# Mutating a minibinder against a Bacillus DUF1642 protein

The target is a DUF1642 domain-containing protein from Bacillus, possibly just one domain of it. The site is mainly helical, with neighbouring loops, and faces helices 2 and 3 of a 67-residue minibinder. All structures and binding outcomes here come from computation, not laboratory measurement.

Target sequence: MYYIEGERHMKKIKIPYFVAIKIQEAKQSVTSTVDVLNNVYKESQDNEELKSWLKIGGNSVKLFIAVEEDYDVEYMDIFGAIEKLEAGYICCCIQEGTNKYCRFNSERGIYEYWHKEKNTHVDEWEKIDTDSLENLKTGWYVVPKQCAEKMFKSETV

Starting binder: MSKRIEDEFERFSELMKNSENLSEEEIVDLMRRYVRLWKESGGDLEDYFELMDRFINDFFERLAKRR

A model of the two together, with the target as the first chain:
């Protein structure tokens, strides 16, 4: 810990990844704090996850601070990730500077990750063995539904 | 840290209870004063976020519905 000009260097607040994305989206068209907050709260009218998060005590204050200040993104451990995966969410783990996107395929009873072939061959879901998944101990977040739909929407009709 | 900061938190809580007639920018200014106090405390005041939260949430929910 060190001081800069009479301020203590203090720990940043932590917000979930999906909230961070909503802040970034809200800032794309406006710059004032009032307008950014208004955009986030408008989004919450049609986004039950965001609405629920904002109703948890303290989170409206965390949102305000995150809009005005810097913040850290809150990540889950593997147990939290498995719960979300089995509930039908796509989750991401940041590993060695790369994003590992995962889902639970309920029809096959397996976990899959999104494989991006570097040779532009195929982007597809591949089976993850359980030991490999469990080694991803932390760094998990839920991929927002809008992002997941854009990134992983089925191409087949 | 404790008495002055606690007194200032009580003052902010009272101001927020009476915030119905404040403009959007006045609410933001109150919140900036609160954030400054949180920084002065070294970030120790996160437990107080719940006390302040209802008024911020109620205000911006109403604002978003009107627009």
């Amino acid at each position: 810990m060190y001081y800069i000009e009479g301020e203590r260097h203090m720990k940043k607040i932590k917000i979930p990844y999906f909230v961070a994305i909503k802040i970034q989206e809200a800032k794309q068209s406006v710059t004032s704090t009032v307008d950014v907050l208004n955009n986030v709260y408008k989004e919450s009218q049609d986004n039950e996850e965001l609405k629920s998060w904002l109703k948890i005590g303290g989170n409206s204050v965390k949102l305000f601070i995150a809009v005005e200040e810097d913040y850290d993104v809150e990540y889950m451990d593997i147990f939290g990730a498995i719960e979300k995966l089995e509930a039908g969410y796509i989750c991401c783990c940041i590993q060695e500077g790369t994003n590992k996107y995962c889902r639970f395929n309920s029809e096959r009873g397996i976990y899959e990750y999104w494989h991006k072939e570097k040779n532009t061959h195929v982007d597809e879901w591949e089976k993850i063995d359980t030991d490999s998944l469990e080694n991803l101990k932390t760094g998990w977040y839920v991929v927002p539904k809008q992002c997941a739909e854009k990134m992983f929407k089925s191409e087949t009709v | 840290m404790s008495k002055r900061i606690e007194d200032e938190f009580e003052r902010f809580s009272e101001l927020m209870k009476n915030s119905e007639n404040l403009s959007e920018e006045e609410i933001v200014d109150l919140m900036r004063r609160y954030v400054r106090l949180w920084k002065e405390s070294g970030g120790d005041l996160e437990d107080y976020f719940e006390l302040m939260d209802r008024f911020i949430n109620d205000f911006f929910e109403r604002l978003a519905k009107r627009r």

Each mutant is made from, and compared with, the best design so far, called the template. Residues belong to the binder unless marked as the target's.

## Asp53 to Glu, Leu63 to His

Q: Does predicted binding get worse or better with this mutant?

A: Worse, most likely. Asp53, in helix 3, hydrogen-bonds to the backbone of target Gly58, Asn59 and Ser60, and to the Ser60 side chain. Glu keeps only the Gly58 bond, perhaps because it is too long for this turn. Further along, His63 only grazes target Asn38, which Leu rests against.

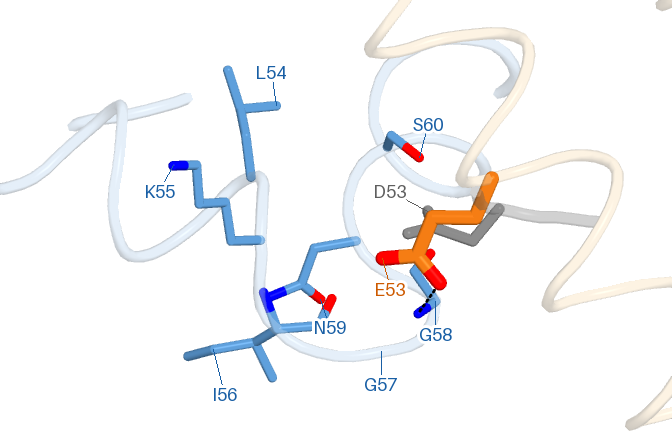
Asp53 to Glu beside target Gly58, Asn59 and Ser60, with the old side chain gray, the new one orange and target residues blue. Dashes in these pictures mark polar contacts in a single prediction; the discussion ignores those that don't recur across predictions.

## Ser41 to Leu, Glu50 to Val, Ala64 to Glu

Q: What is the predicted effect of these mutations on binding?

A: Negative. Ala64, late in helix 3, lies against target Tyr41 and Lys42, and its backbone hydrogen-bonds to target Gln45. Glu loses this fit and forms no salt bridge with the lysine. Val50 loosens the contact with target Gly57, while position 41 hardly engages the target as either Ser or Leu.

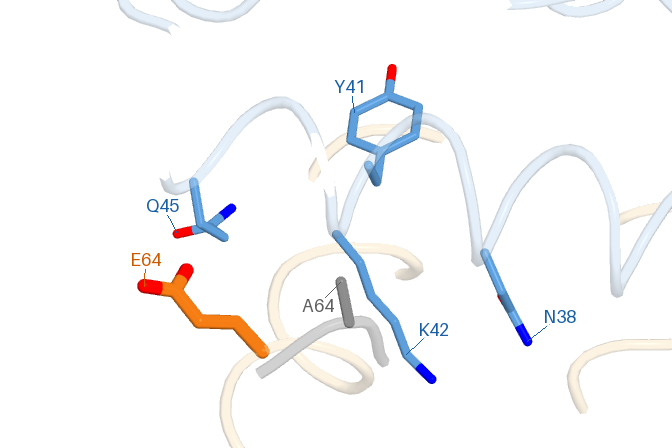
Ala64 to Glu near target Tyr41, Lys42 and Gln45.

## Glu24 to Ala, Phe49 to Ile, Glu50 to Lys

Q: Is predicted binding gained or reduced with this mutant?

A: Neither; it is about unchanged. Ala24, in helix 2, still meets target Val34, and Ile49 covers the same residues as Phe, including target Val61 and Ile65. Lys50 lets go of target Gly57. The binder shifts, losing packing on target Phe64, but new contacts from Tyr48 and Met52 to target Val61 may compensate.

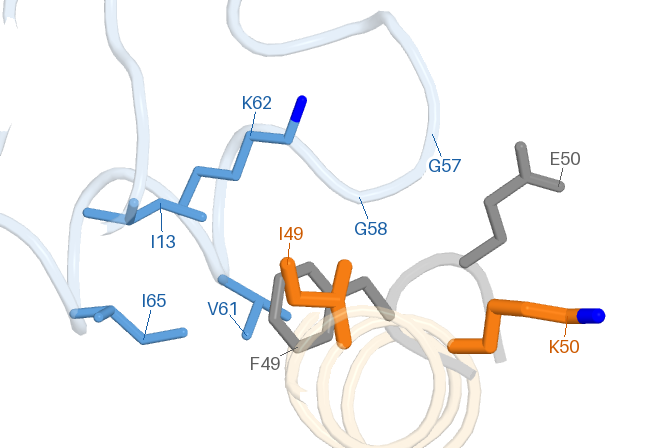
Phe49 to Ile and Glu50 to Lys near target Gly57, Val61 and Ile65.

## Val28 to Asn, Arg32 to Trp

Q: Would these mutations make the binder better?

A: Probably not; predicted binding looks far worse. In the template's helix 2, Val28 sits against target Thr33, Val34 and Phe64. Arg32 hydrogen-bonds to that threonine, lies on the phenylalanine and pairs with target Glu68. The mutant cannot be placed reliably, so its contacts are unknown. A polar group on a greasy patch and the loss of a charge pair are both plausible causes.

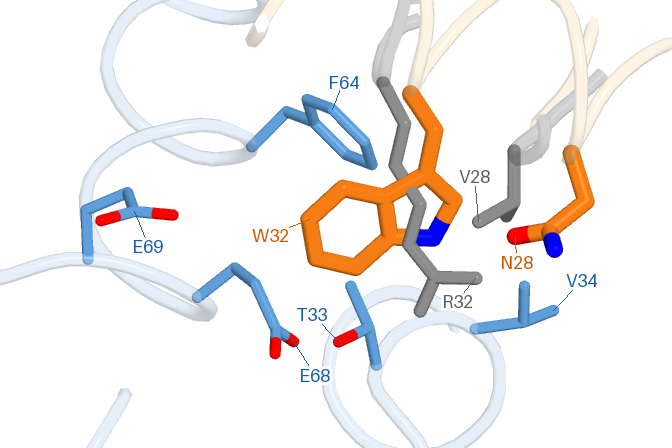
Val28 to Asn and Arg32 to Trp near target Thr33, Phe64 and Glu68.

## Phe60 to Thr, Arg67 to Tyr

Q: What is the expected affinity change for this mutant?

A: A decrease. Phe60, in helix 3, spans target Leu37 and Tyr41, whereas the small, polar Thr reaches only the tyrosine. At the binder's end, Tyr67 leans on target Lys42 but cannot replace the arginine's salt bridge to target Asp35. Either loss could matter.

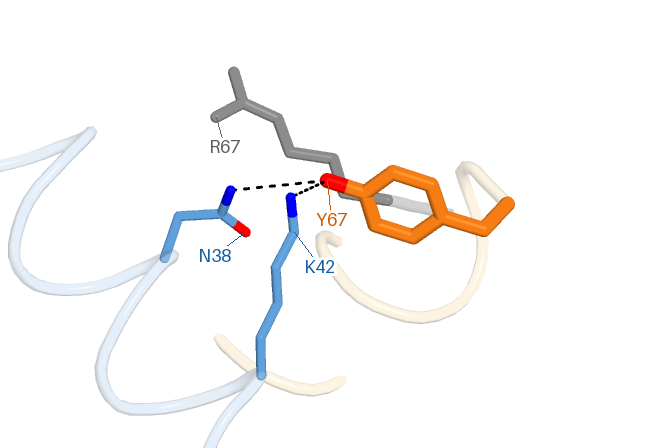
Arg67 to Tyr near target Asn38 and Lys42, with the old binder laid onto the new pose.

## Glu25 to Gln, Phe60 to Met

Q: Is this pair predicted to be deleterious to binding?

A: No, it is roughly neutral. Glu25 only brushes target Val34, so there is little to lose. Met60 keeps target Tyr41 and drops target Leu37, just as Thr does, but it is larger and hydrophobic, which may suit the site better. A new salt bridge from Arg66 to target Asp35 may also offset lost packing at Val28.

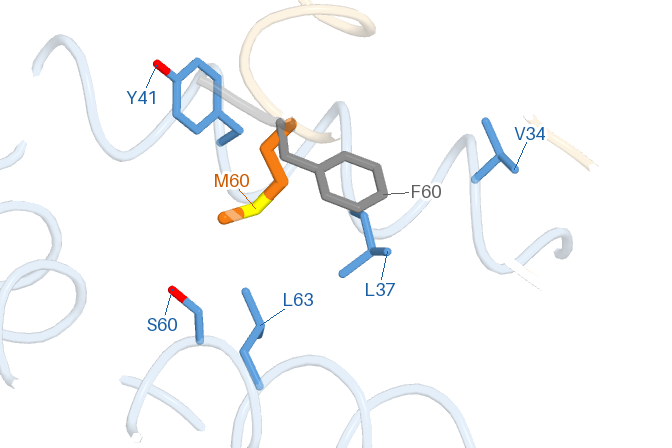
Phe60 to Met near target Leu37 and Tyr41.

## Val28 to Ala, Arg32 to Lys, Ala64 to Asp

Q: Does this mutant bind worse or better in the prediction?

A: Worse, most likely. Ala28 is too short to pack well on target Val34 and Phe64. Lys32 keeps the positive charge, yet loses the bond to target Thr33 and the bridge to target Glu68, suggesting that arginine's reach and shape count. Asp64, like Glu before it, gives up the packing on target Tyr41.

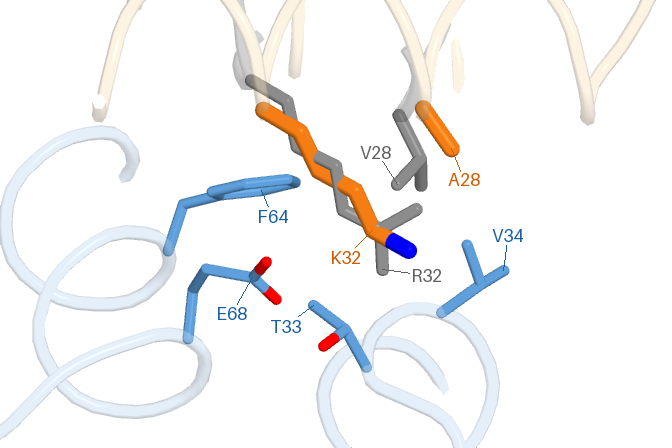
Val28 to Ala and Arg32 to Lys near target Thr33, Val34, Phe64 and Glu68.

## Glu25 to Tyr, Glu61 to Arg, Ala64 to Arg

Q: How do these mutations affect modelled binding?

A: Negatively. Reversing the charge at 61, in helix 3, removes a salt bridge to target Lys55 and packing on target Tyr41. Arg64 hydrogen-bonds to that tyrosine but loses target Lys42 and Gln45, possibly repelled by the lysine. Tyr25 stays as peripheral as Glu.

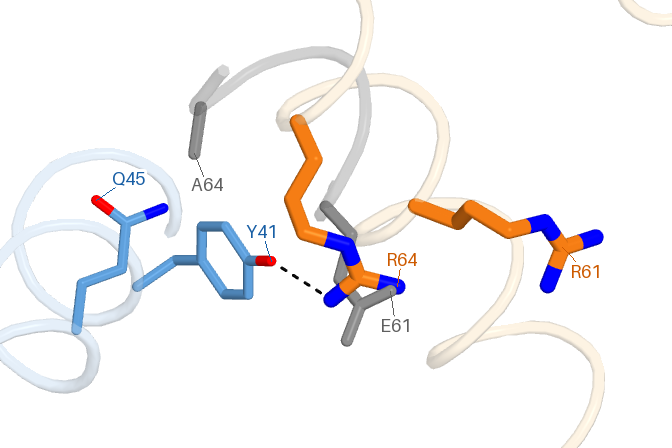
Glu61 to Arg and Ala64 to Arg near target Tyr41 and Gln45, with the old binder laid onto the new pose.

## Glu24 to Phe, Gly42 to Phe

Q: Is binding expected to be gained or reduced here?

A: Reduced, and greatly. Phe24 makes less contact with target Val34 than Glu does, and Phe42, in the loop after helix 2, finds no stable partner. Val28 and Arg32 both lose their hold on target Thr33. The rings may unsettle helix 2, or the loop may need glycine's flexibility.

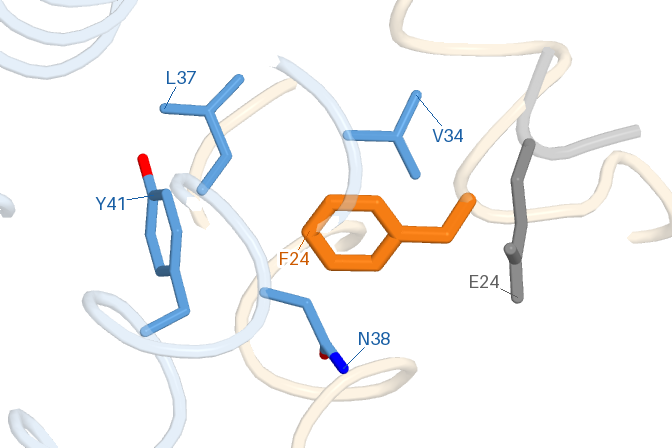
Glu24 to Phe near target Val34, Leu37 and Asn38.

## Phe60 to Leu, Leu63 to Ile, Ala64 to Tyr

Q: Would this mutant be a better binder?

A: Probably, yes; predicted binding improves. Leu60 keeps both target Leu37 and Tyr41, and Ile63 adds target Val34 to its contact with target Asn38. Tyr64 lays its ring against target Tyr41, Lys42 and Gln45. Together they appear to give helix 3 a better-fitting nonpolar face, though no single mutation can be credited. All three are carried forward in the new template.

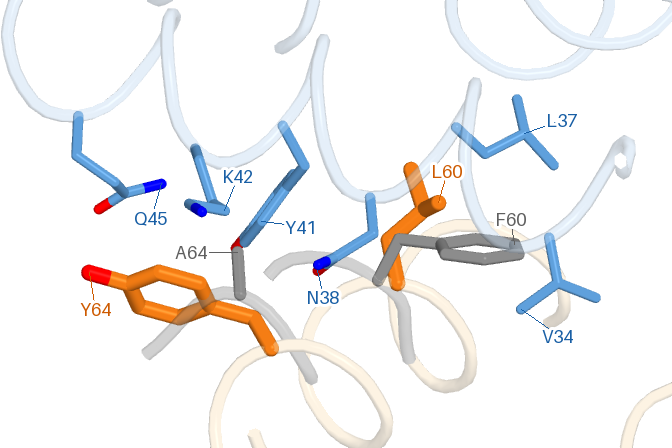
Phe60 to Leu and Ala64 to Tyr near target Leu37, Tyr41, Lys42 and Gln45.

## Asp53 to Glu, Phe59 to Gly, Leu60 to Gln

Q: What affinity change is expected from these mutations?

A: A large decrease. Glu53 again loses its hydrogen bonds to target Ser60. Gly59 removes packing on target Val34 and may weaken helix 3. Gln60 bonds to target Tyr41 and the Ser60 backbone but leaves target Leu37, and the new polar contacts apparently do not repay the losses.

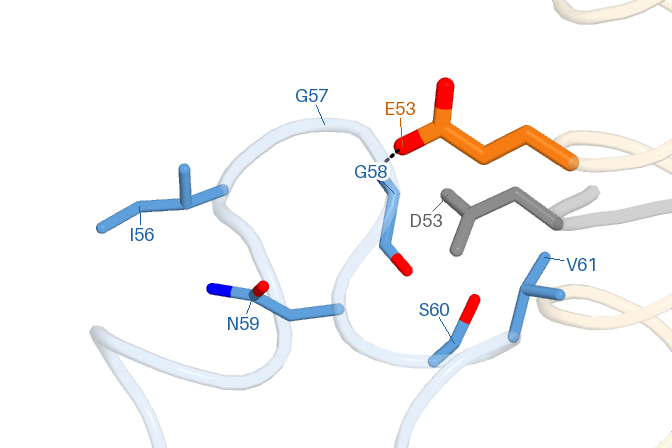
Asp53 to Glu near target Gly57, Gly58, Ser60 and Val61.

## Val28 to Ile, Lys39 to Ala, Leu60 to Glu

Q: Is this mutant deleterious to predicted binding?

A: Yes, severely. The binder shifts, and Ile28 meets target Val34 instead of Thr33 and Phe64. Ala39, late in helix 2, loses the lysine's salt bridge to target Glu69 and its packing on target Met10. Glu60 hydrogen-bonds to target Tyr41 but abandons target Leu37, and a charge is probably costly on this nonpolar surface.

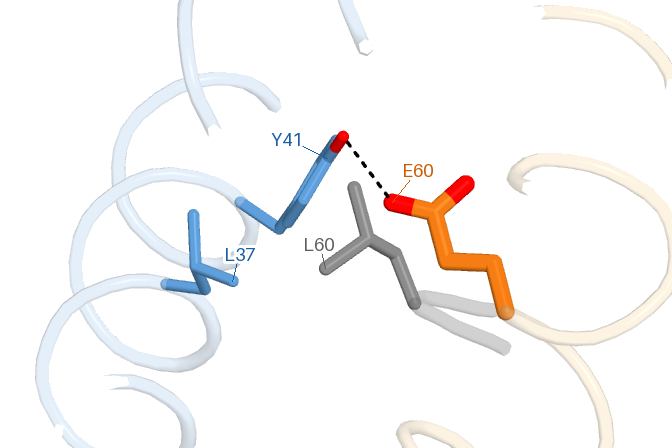
Leu60 to Glu near target Leu37 and Tyr41.

## Trp38 to Val, Tyr64 to Gln

Q: Does modelled binding get worse or better with this pair?

A: Much worse, most likely. Trp38, in helix 2, rests on target Ile65, which the short Val cannot reach. Gln64 keeps target Tyr41 and Lys42 and bonds to target Asn38, but loses target Gln45. Both mutations remove a broad aromatic surface, which may explain the drop.

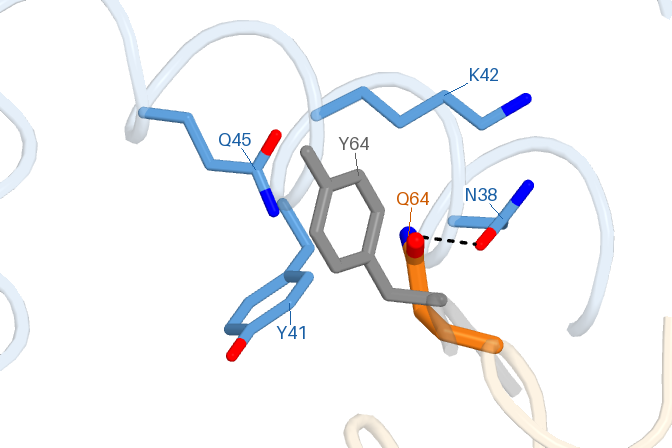
Tyr64 to Gln near target Asn38, Tyr41, Lys42 and Gln45.

## Glu24 to Met, Arg67 to Trp

Q: What effect are these mutations predicted to have on binding?

A: A strongly negative one. Met24 loses touch with target Val34. Trp67 settles against target Asn38 and Lys42 but, like Tyr earlier, gives up the salt bridge to target Asp35. Packing seems a poor substitute for that charge pair, although position 24 may share the blame.

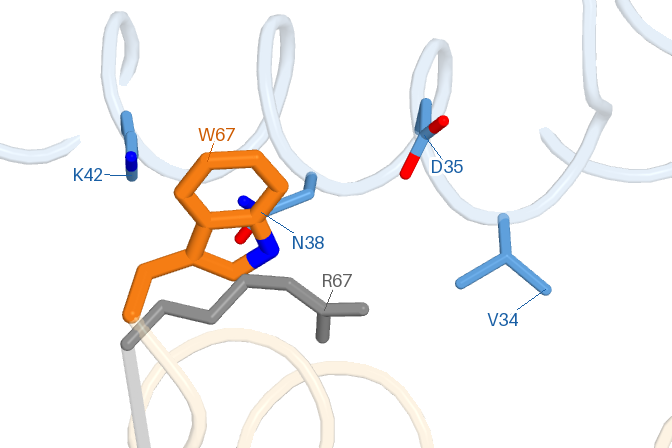
Arg67 to Trp near target Asp35, Asn38 and Lys42.

## Trp38 to Met, Lys39 to Arg, Phe49 to Ala

Q: Is computed binding gained or reduced with this mutant?

A: Neither; it stays about level. Arg39 preserves the lysine's contacts with target Met10 and Glu69. Met38 only skims target Ile65, and Ala49 leaves target Gly58 and Val61. The contacts do not explain why these losses cost so little, but neither aromatic ring appears essential.

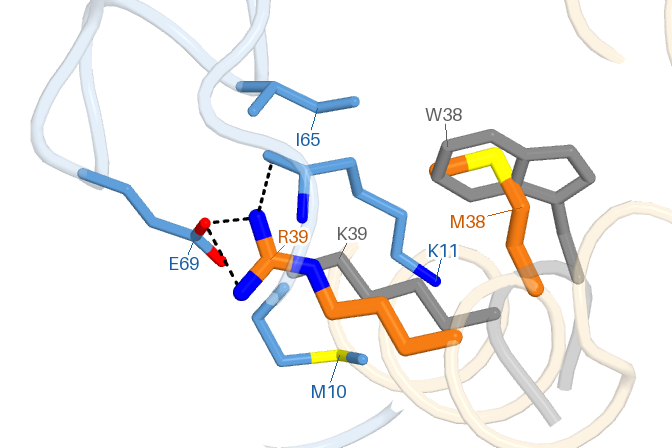
Trp38 to Met and Lys39 to Arg near target Met10, Ile65 and Glu69.

## Arg32 to Glu, Phe59 to Tyr, Ile63 to Thr

Q: Would the binder be better with these mutations?

A: Probably not; it looks far worse in the prediction. No trustworthy pose emerges, so any reason is an inference from the template. Glu32 would face target Glu68 with a like charge, replacing attraction with repulsion. Tyr59 and Thr63 would add hydroxyl groups to side chains that cover the hydrophobic target Val34.

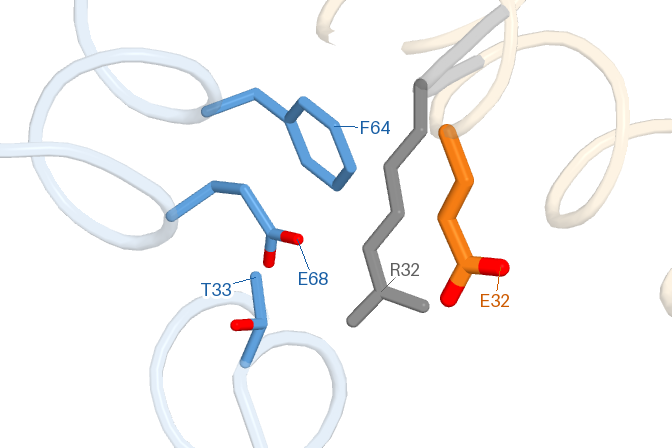
Arg32 to Glu near target Thr33, Phe64 and Glu68.

## Lys39 to Arg, Asn57 to Asp

Q: What is the expected affinity change for this pair?

A: None to speak of. Arg39 keeps target Met10 and Glu69 and adds a hydrogen bond to the backbone of target Lys11. Asp57, in helix 3, bonds to target Ser60 as Asn does. Nearby, Asp53 trades some bonding to that serine for the backbone of target Val61. The main interactions survive, which fits the outcome.

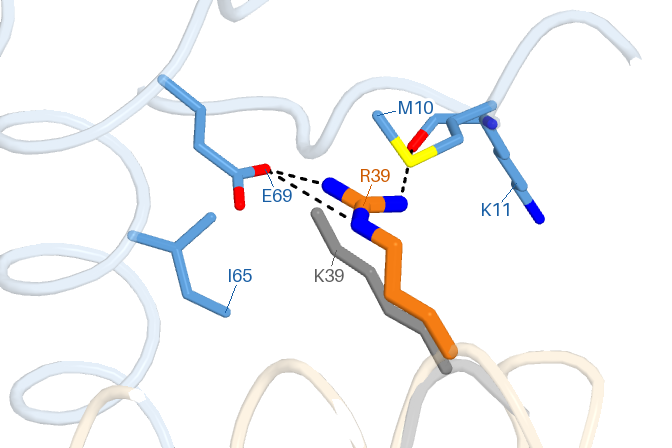
Lys39 to Arg near target Met10, Lys11 and Glu69.

## Leu60 to Val, Ile63 to Asp, Arg67 to Ser

Q: Are these mutations expected to be deleterious to binding?

A: Yes, highly. The shorter Val60 misses target Leu37. Asp63 exchanges packing on target Val34 and Asn38 for a hydrogen bond to the asparagine, and Ser67 loses the bridge to target Asp35. Tyr64 also comes off target Tyr41, so this whole end of the binder seems to loosen.

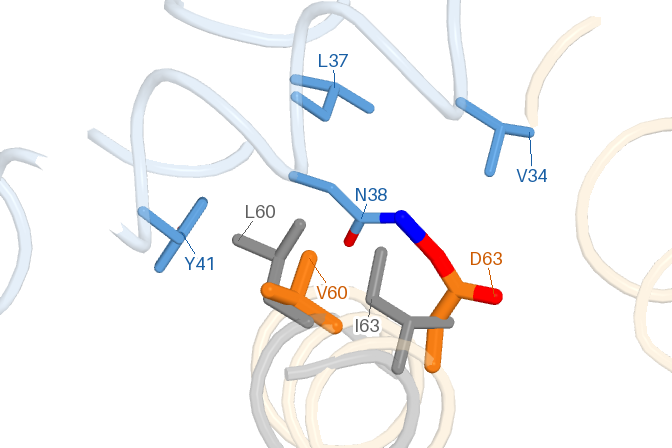
Leu60 to Val and Ile63 to Asp near target Val34, Leu37, Asn38 and Tyr41.

## Met31 to Leu, Lys39 to Arg

Q: Does predicted binding get worse or better with these mutations?

A: Better, most likely. Leu31, in helix 2, sits on target Phe64 as Met does, and Arg39 retains target Met10 and Glu69. Elsewhere, Ile63 gains target Leu37 while Phe59 loses target Val34. These contacts do not clearly explain the gain. Arg39 appears in earlier neutral mutants, which hints at a snugger fit from Leu31, but neither is tested alone. Both are carried forward.

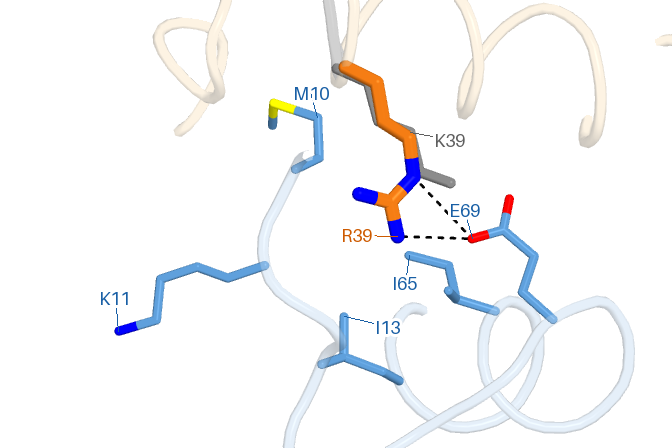
Lys39 to Arg near target Met10 and Glu69.

## The final design

The last mutant is the best overall and is predicted to bind far better than the start, with a confidently modelled interface. It carries Met31 to Leu, Lys39 to Arg, Phe60 to Leu, Leu63 to Ile and Ala64 to Tyr.

Final binder: MSKRIEDEFERFSELMKNSENLSEEEIVDLLRRYVRLWRESGGDLEDYFELMDRFINDFLERIYKRR

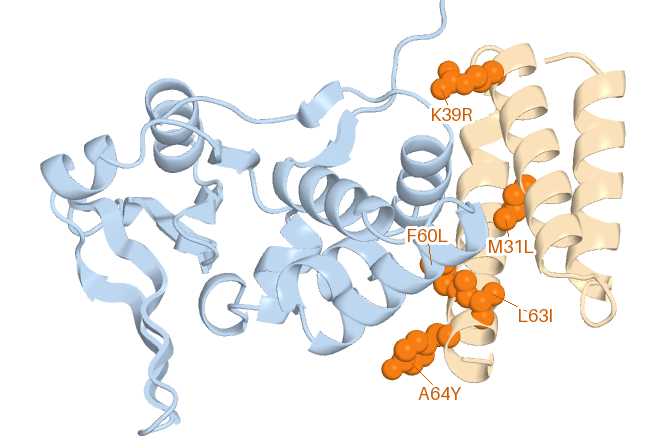
The final complex, with the target pale blue, the binder pale orange and side chains that differ from the start as orange spheres.

## What this target wants

Because the mutations come in groups, the lessons for single positions are inferences. On helix 2, the predictions favor Val28, Leu31 and Val35 around target Phe64. They also favor positive side chains facing the target's acids: Arg32 for Glu68, Arg or Lys at 39 for Glu69 and, at the binder's end, Arg67 for Asp35.

On helix 3, they favor the short Asp53 against the target's Gly58 to Ser60 turn, with Asn or Asp at 57. Leu60, Ile63 and Tyr64 then supply hydrophobic and aromatic cover for target Val34, Leu37 and Tyr41. Position 49 tolerates smaller side chains, and 38 tolerates Met.

The predictions disfavor polar or charged residues at 28, 60, 63 and 64, apart from the aromatic Tyr64, even where they add a hydrogen bond. They also argue against lengthening Asp53, placing large hydrophobic residues at 24, and removing the positive charge at 32, 39 or 67.